# Mutating a minibinder against the ribonuclease VapC

The starting design is a 79-residue minibinder that rests its third and fourth helices against a largely helical face of VapC, a bacterial ribonuclease.

Target sequence: MIAVDTNILIYAHRRETDLNVAATAELVRLAEGTEPWTLPVFCLTEFMRVVTHQRVFNPPSTIAQAMDFINGIVAAPTCHVALPGADFLQHLETTVRRADARGNLMFDAQIAALCREHGIAAILTNDRDFERFDRLQVRYLDKASGRTDKG

Starting binder sequence: SDEVLEALLESPELRRRGIAALKEIVKDKGDTRANLIKSNLAQAGDDDDEDVLRFAMRHLPDEDQERLRRKFAEILAEQ

Here is the predicted structure of the unmutated complex.
């Protein structure tokens, strides 16, 4: 099972991004496949923050546009939204201590901790900071297919 | 070799008619490809019709691409 990070959603949502074609293709592949895949809830909230931000995108996405995108993706039968469970804080502490995660890395650490809690061993992202988290295999988008699905 | 698409993209009026045809093809579909195309349509401003049509022809299933290409040919024949 693989988790999908915020930046993949942003690329697939905003056509002007360099990785739009690659991110769209990968979301389609996951949605049309047979293997379950996961959207961490923290990635959905961060997606909303980024795409509606007028200093990041011009014009920024409206709330309706951003939520319609999320709803269209989560409608896929293979897609599962992951929420923090009862033991999340324990997993967060372990994750942060083992990676020595500080400051800005904390957002990635909460995603990695959620993956740990749910037994998710891989994440699709273009953020190399995820390589700091043990027990989590990082897969990257590639503009040309076949480069690598793994970090 | 998508000569029909390129001909349709030559004028704003032809592009608008192409968008209308695309909307009809996807309106009752709920699969991921259709939902991504609907998201592109919802984001489109006046200058985005070409980009949306190219996105659709990249991501629609082959049979829907062919349906759309046939609609484009009909539109062009009316010129």
């Amino acid at each position: 099972m693989i988790a999908v990070d915020t930046n993949i959603l942003i690329y697939a949502h905003r056509r002007e991004t360099d990785l739009n074609v690659a991110a769209t293709a990968e979301l389609v592949r996951l949605a049309e496949g047979t293997e379950p895949w996961t959207l961490p809830v923290f990635c959905l909230t961060e997606f909303m923050r980024v795409v509606t931000h007028q200093r990041v995108f011009n014009p920024p996405s409206t709330i309706a546009q951003a939520m319609d995108f999320i709803n269209g993706i989560v409608a896929a039968p293979t897609c599962h939204v992951a929420l923090p469970g009862a033991d999340f804080l324990q997993h967060l502490e372990t994750t942060v201590r083992r990676a020595d995660a500080r400051g800005n890395l904390m957002f990635d650490a909460q995603i990695a901790a959620l993956c740990r809690e749910h037994g998710i061993a891989a994440i699709l992202t273009n953020d190399r900071d995820f390589e700091r988290f043990d027990r989590l295999q990082v897969r990257y988008l590639d503009k040309a297919s076949g480069r690598t699905d793994k970090g | 070799s998508d000569e029909v698409l390129e001909a349709l993209l030559e004028s704003p009026e032809l592009r608008r008619r192409g968008i209308a045809a695309l909307k009809e093809i996807v309106k009752d579909k709920g699969d991921t490809r259709a939902n991504l195309i609907k998201s592109n349509l919802a984001q489109a401003g006046d200058d985005d019709d070409e980009d949306v049509l190219r996105f659709a022809m990249r991501h629609l299933p082959d049979e829907d691409q062919e349906r759309l290409r046939r609609k484009f040919a009909e539109i062009l024949a009316e010129q």

Binder helix 3 runs from target Val28, Ala31 and Glu32, past Gly72, Ile73 and Phe69, to His13 and Gln65. Helix 4 covers target Val21 and Thr24, and both helices meet the target's loop residue Arg15. All structures and outcomes here are computed predictions of the interface, not measurements. Each step mutates the parent, meaning the best binder so far, and is compared with it.

## Step 1: p.Arg33Leu

Binder Arg33, on helix 3, lies against target Val28 and Glu32 and forms a salt bridge with the glutamate. The p.Arg33Leu variant is predicted to bind far worse and is dropped. It cannot be placed reliably on the target. Leucine could suit the valine but offers the glutamate no charge, a plausible cause.

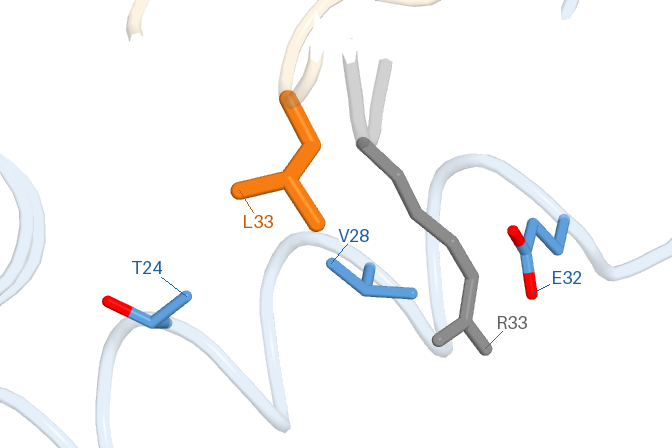
The p.Arg33Leu variant laid onto the parent's pose near target Thr24, Val28 and Glu32, with the old side chain gray, the new one orange and target residues blue. Each close-up shows one of several predicted models, with close polar atoms joined by dashes; the text counts only contacts that most of the models share.

## Step 2: p.Arg33Asn and p.Asp51Leu

Arg33, the partner of target Glu32, changes together with binder Asp51, which touches target Arg15 from helix 4. In prediction, the pair falls far below the parent. No dependable pose emerges. Each mutation removes a charge facing an opposite one, and their effects cannot be separated.

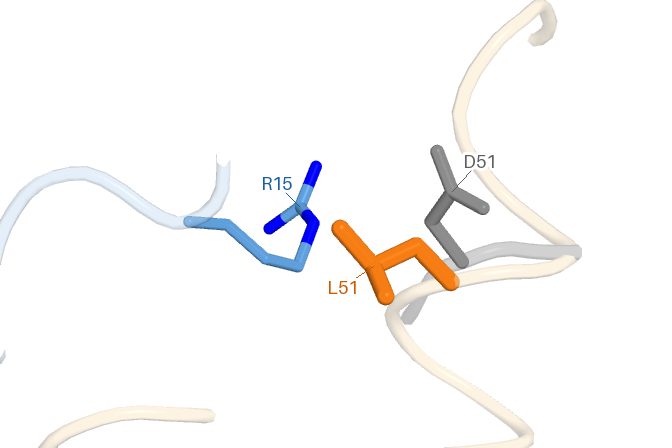
The p.Asp51Leu site beside target Arg15, with the variant laid onto the parent's pose.

## Step 3: p.Leu36Phe

Binder Leu36 sits on helix 3 against the hydrophobic target residues Phe69 and Ile73. With phenylalanine here, the binder is expected to bind more weakly than the parent. Its placement becomes uncertain. The chemistry is still hydrophobic, so the larger, rigid ring may simply fit poorly.

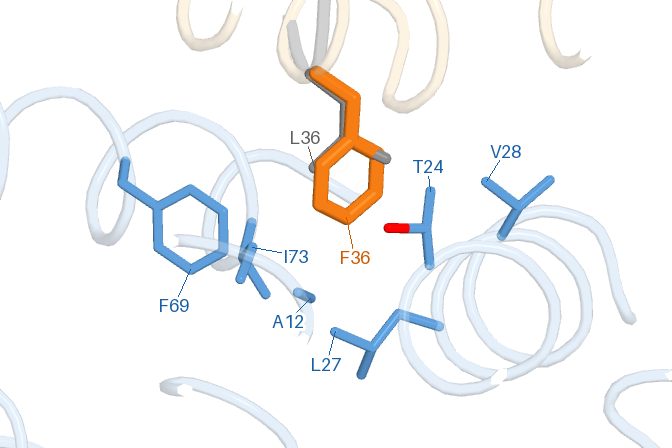
The p.Leu36Phe site among target Ala12, Thr24, Leu27, Val28, Phe69 and Ile73.

## Step 4: p.Arg33Lys and p.Leu36Ala

These mutations shorten Arg33, at target Val28 and Glu32, and Leu36, at target Phe69 and Ile73. The variant is discarded, its predicted binding being far worse. The model finds no convincing pose. Lysine keeps the charge but changes its geometry, while alanine gives up hydrophobic bulk; either could be responsible.

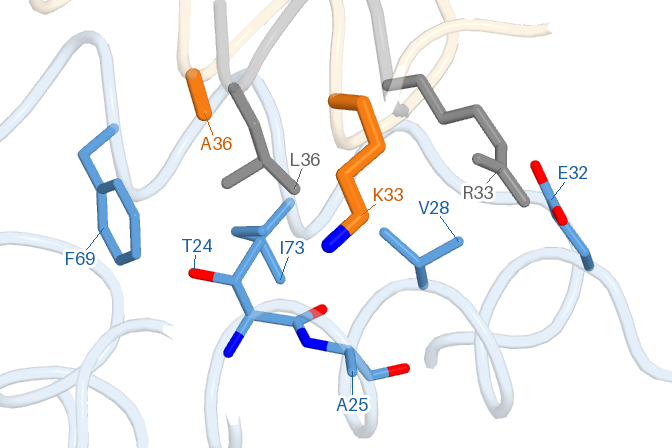
The p.Arg33Lys and p.Leu36Ala variant laid onto the parent's pose, near target Val28, Glu32, Phe69 and Ile73.

## Step 5: p.Arg58Lys

Binder Arg58, on helix 4, leans on target Val21. The lysine substitution underperforms the parent in the calculation. Lys58 still touches that valine and keeps the positive charge, so the contacts do not explain the loss.

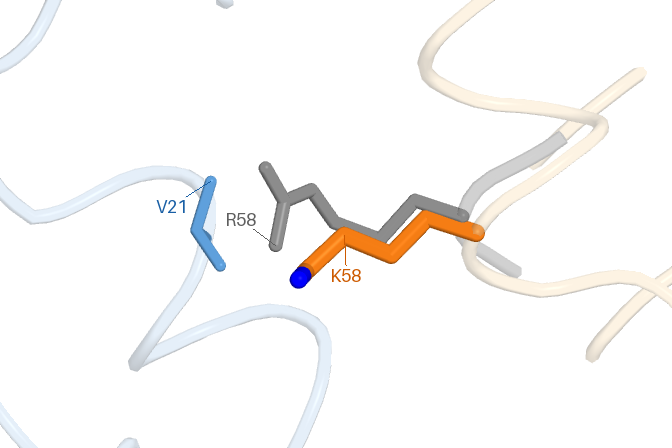
The p.Arg58Lys site beside target Val21.

## Step 6: p.Ala42Leu

Binder Ala42, late in helix 3, hydrogen-bonds through its backbone to target Gln65. The leucine version is predicted to bind much more weakly than the parent. Its position on the target is unresolved. Leucine has the same backbone groups, so I suspect its bulk prevents the close approach that bond needs.

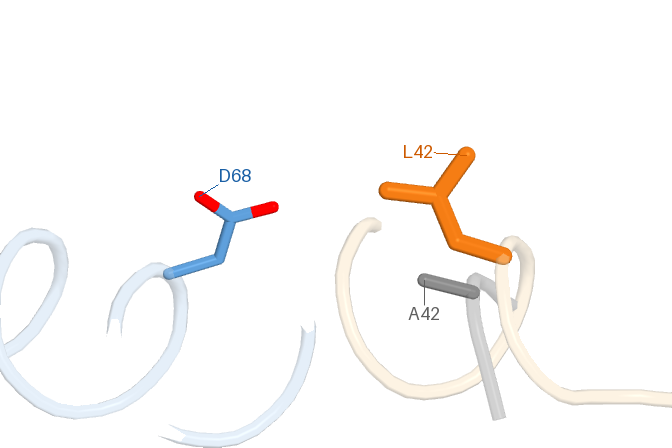
The p.Ala42Leu variant laid onto the parent's pose, near target Asp68.

## Step 7: p.Gln43His

Binder Gln43 hydrogen-bonds to both the backbone and side chain of target His13, and also touches Gln65. The p.Gln43His variant binds far worse in the model and is set aside. No trustworthy pose remains. Histidine can form hydrogen bonds too, but its ring probably cannot reproduce the reach and geometry of glutamine's amide.

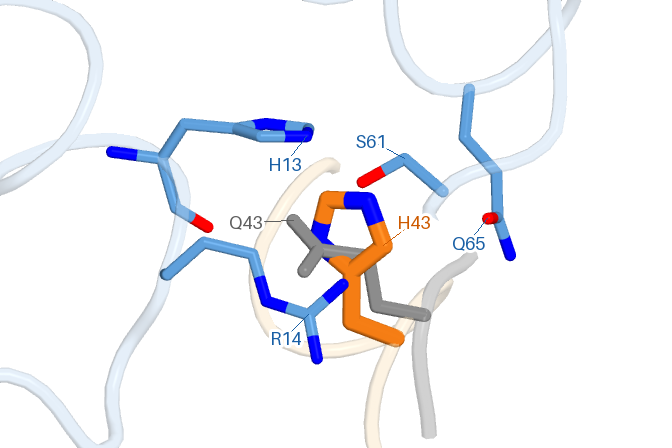
The p.Gln43His site with target His13, Arg14, Ser61 and Gln65.

## Step 8: p.Ser39Gln and p.Ala42Gln

Binder Ser39, on helix 3, only grazes target His13 and Phe69, while Ala42 makes the backbone bond to target Gln65. The double substitution stands far below the parent in predicted binding. It has no well-defined placement. Crowding is plausible, and would agree with leucine at position 42, but neither glutamine is tested alone.

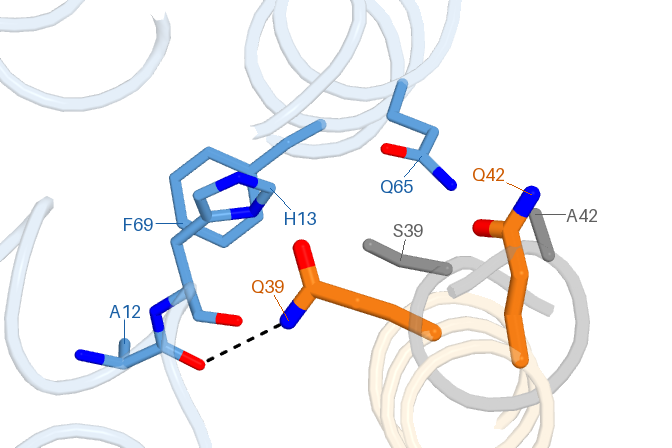
The p.Ser39Gln and p.Ala42Gln sites with target Ala12, His13, Gln65 and Phe69.

## Step 9: p.Arg33Lys

Lysine now appears by itself in place of the arginine that contacts target Val28 and Glu32. This binder is computed to bind far more weakly than the parent. The pose is again uncertain, so this mutation could suffice to explain step 4. Positive charge is apparently not enough: arginine's reach and broad guanidinium group probably matter too.

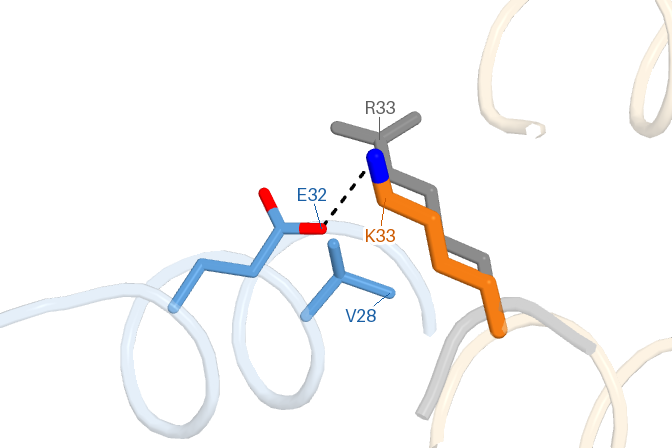
The p.Arg33Lys site facing target Val28 and Glu32.

## Step 10: p.Asn35Gly and p.Asp51Glu

Binder Asn35, on helix 3, rests on target Gly72 and hydrogen-bonds to its backbone; Asp51 touches target Arg15. The variant is dropped, with far worse predicted binding. It does not settle into a reliable pose. Glycine removes the bonding side chain and tends to loosen helices, though the longer acid at position 51 may also contribute.

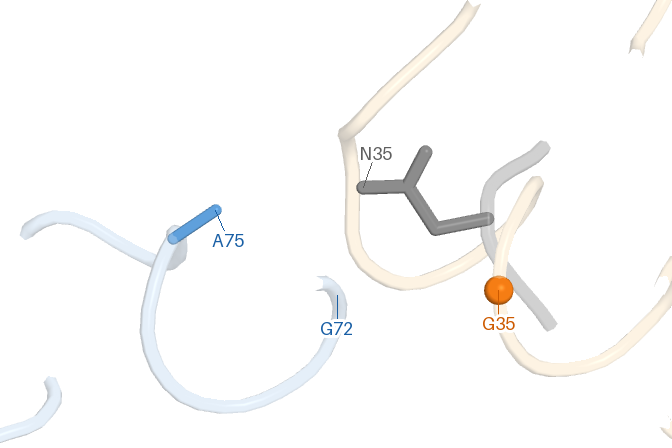
The p.Asn35Gly site near target Gly72 and Ala75.

## Step 11: p.Val52Ile and p.Arg58Leu

On helix 4, binder Val52 brushes target Arg15 and Arg58 meets target Val21. Together these mutations are predicted to underperform the parent. Ile52 remains marginal, Leu58 still meets the valine, and binder Asp51 loses its contact with Arg15. That loss may matter, as may giving up arginine, but the effects are not separable.

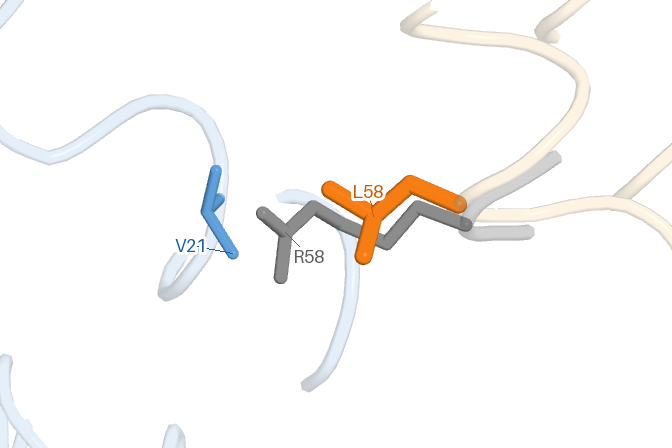
The p.Arg58Leu site beside target Val21.

## Step 12: p.Arg33Ile

Isoleucine replaces Arg33, the binder's link to target Val28 and Glu32. Modelled binding is far weaker than the parent's. Once more the complex is poorly determined. With leucine, lysine and isoleucine each costly alone, the site seems to need arginine's particular combination of shape and charge.

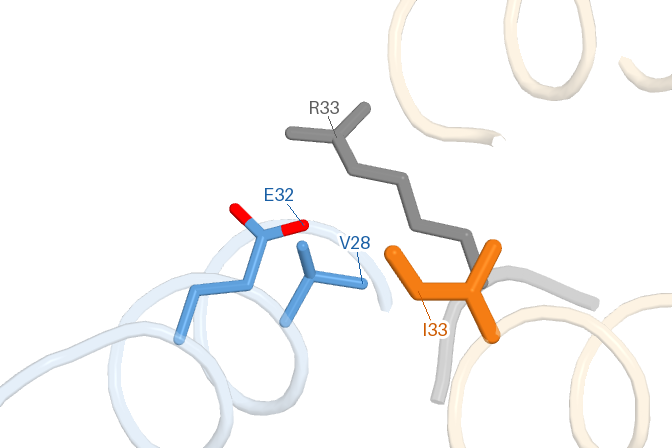
The p.Arg33Ile site facing target Val28 and Glu32.

## Step 13: p.Thr32Ile

Binder Thr32, on helix 3, contacts only target Ala31. The p.Thr32Ile variant is predicted to bind better and becomes the new parent. Ile32 keeps Ala31 and also reaches target Val28, Glu32 and Ile73. Elsewhere, binder Leu36 loses touch with Ile73, and Gln43 with target Gln65. Isoleucine retains threonine's branching while replacing the hydroxyl with more hydrocarbon, which probably fills this mostly nonpolar patch better.

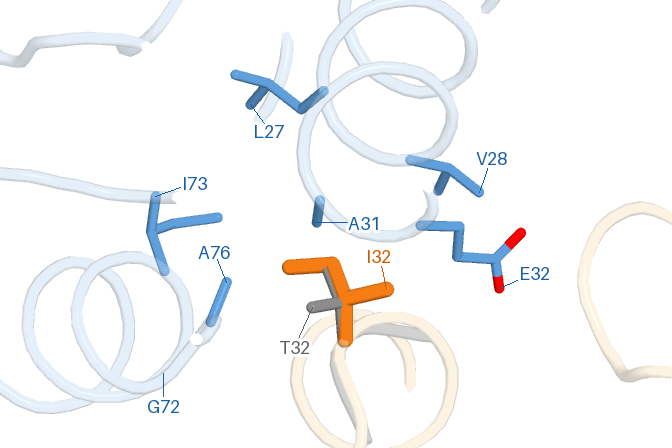
The p.Thr32Ile site among target Leu27, Val28, Ala31, Glu32, Gly72, Ile73 and Ala76.

## Step 14: p.Ser39Asn and p.Hi​s59Phe

In the Ile32 parent, Ser39 makes only glancing contact with target His13 and Phe69, and binder His59, on helix 4, lies on target Thr24. This pair outperforms the parent in prediction, and both mutations are carried forward.

Asn39 hydrogen-bonds to the backbone and side chain of target His13 and sits against Phe69. Phe59 spreads across target Val21, Thr24 and Ala25. Binder Leu36 also gains Thr24, while binder Gln43 and Asp48 gain close contact with target Arg15. A short amide meeting polar groups and a ring covering small, largely nonpolar side chains both make chemical sense, but the credit belongs to the pair.

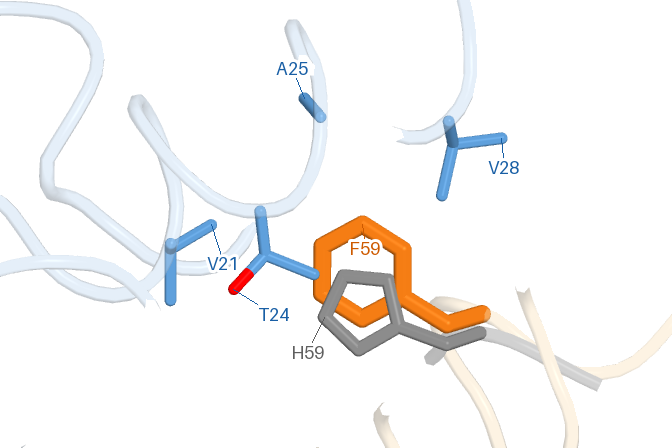
The p.His59Phe site with target Val21, Thr24, Ala25 and Val28.

## Step 15: p.Asn40Leu

Binder Asn40, on helix 3, lies against target Arg15 and hydrogen-bonds to it. With leucine, the binder is expected to bind much more weakly than the parent. No credible pose is found. Leucine is of similar size but cannot make that hydrogen bond, which likely helps hold the helix against the target loop.

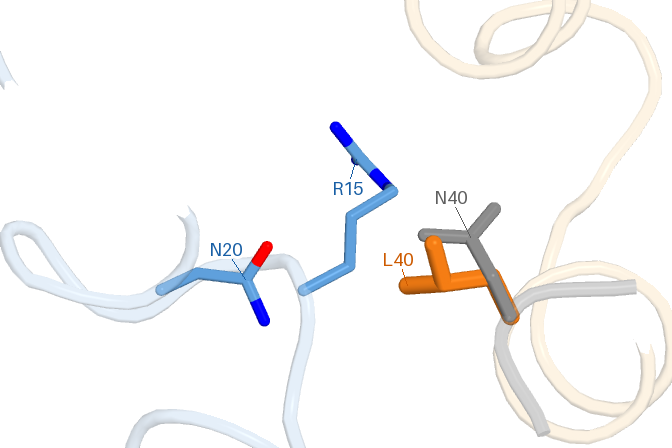
The p.Asn40Leu site near target Arg15 and Asn20.

## Step 16: p.Ile32Phe

Binder Ile32 contacts target Val28, Ala31, Glu32 and Ile73. The p.Ile32Phe variant brings no clear predicted gain or loss, so the parent stays. The ring adds target Leu27, Gly72 and Ala76 but leaves Glu32. Meanwhile, binder Arg33 loses target Val28, and binder Asn35 loses both its contact and its hydrogen bond with Gly72. The wider coverage seems to be offset by the cost to its neighbours.

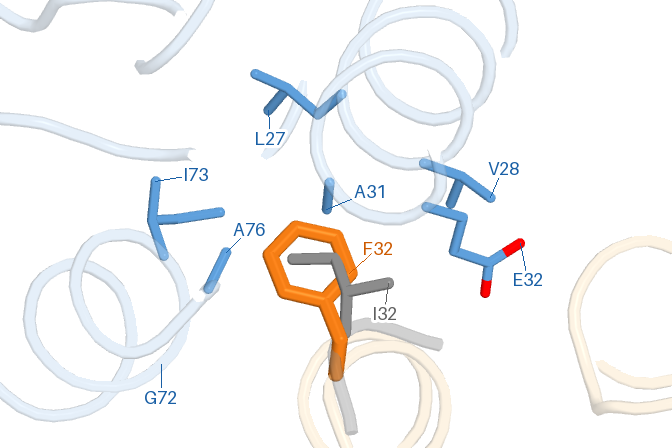
The p.Ile32Phe site among target Leu27, Val28, Ala31, Glu32, Gly72, Ile73 and Ala76.

## Step 17: p.Ala44Glu

Binder Ala44, in the loop between helices 3 and 4, just skims target Arg15. The glutamate substitution falls far short of the parent in computed binding. Glu44 makes no stable target contact and the binder shifts, with Leu36 losing target Thr24 and Gln43 losing Arg15. A nearby arginine does not guarantee a salt bridge; the larger, charged residue may instead disturb the loop.

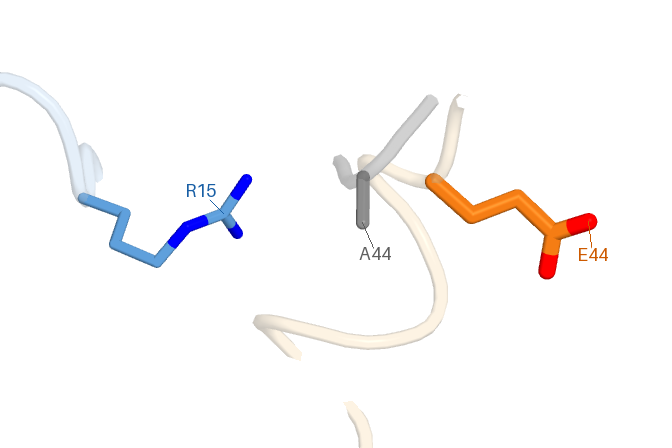
The p.Ala44Glu site near target Arg15.

## Step 18: p.Asn35Phe and p.Asn40Tyr

Aromatic residues replace binder Asn35, bonded to the backbone of target Gly72, and Asn40, bonded to target Arg15. This binder is predicted to bind far more weakly than the parent.

Phe35 touches target Asp68, Phe69, Gly72 and Ile73. Tyr40 lies against target Arg15 and hydrogen-bonds to Asn20, Thr24 and the backbone of Ala12, while binder Asp51 gains a salt bridge to Arg15. However, both original hydrogen bonds disappear, and binder Leu36, Gln43 and Arg58 lose target Thr24, Arg15 and Val21, respectively. The rings may disrupt a close fit, though the contacts alone do not explain so large a drop or single out either mutation.

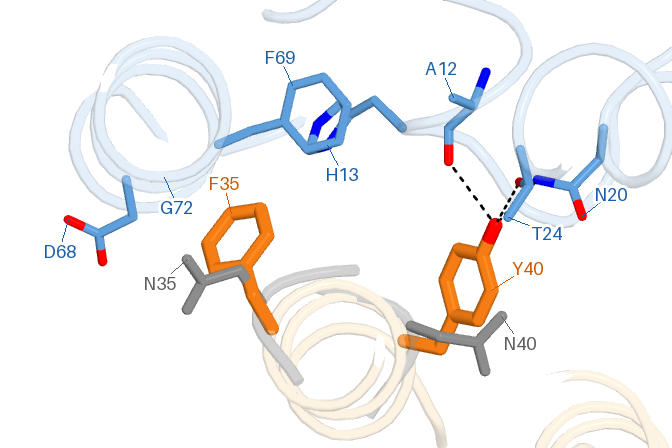
The p.Asn35Phe and p.Asn40Tyr sites with target Ala12, His13, Asn20, Thr24, Asp68, Phe69 and Gly72.

## The resulting design

The best design overall comes from step 14 and carries p.Thr32Ile, p.Ser39Asn and p.His59Phe. It is predicted to bind far better than the starting design, and its interface is modelled with confidence.

Final binder sequence: SDEVLEALLESPELRRRGIAALKEIVKDKGDIRANLIKNNLAQAGDDDDEDVLRFAMRFLPDEDQERLRRKFAEILAEQ

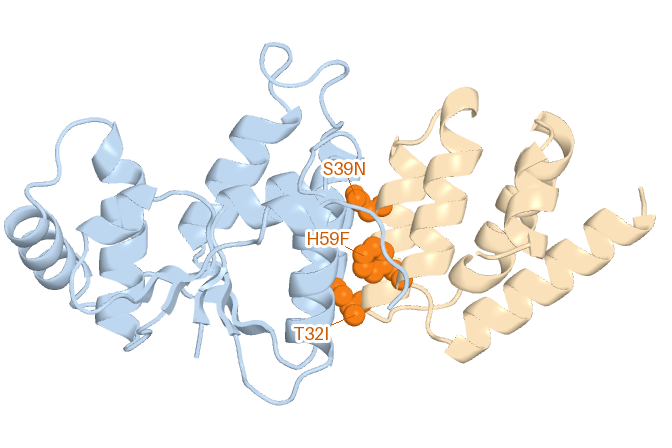
The whole final complex, with the target pale blue, the binder pale orange and side chains that differ from the start as orange spheres.

## What VapC wants from a binder

The predictions favor hydrophobic side chains sized to their patches. Binder position 32 suits isoleucine against target Val28, Ala31 and Ile73, with phenylalanine no better. Position 36 suits leucine against target Thr24, Phe69 and Ile73. On helix 4, Phe55 and Phe59 cover target Thr24, the latter also reaching Val21 and Ala25, and arginine remains the preferred residue at 58.

They also favor precisely placed polar groups: binder Arg33 for target Glu32, Asn35 for the Gly72 backbone, Asn39 and Gln43 for His13, and Asn40 and Asp48 for Arg15. Support for Asn39 and Phe59 is joint, and Asp48 is never varied.

The models argue against replacing Arg33, even with lysine, against exchanging the bonding amides for rings or hydrocarbons, and against enlarging Ala42 or putting glutamate at 44. On this surface, new contacts appear to help most when the existing hydrogen bonds and salt bridges survive.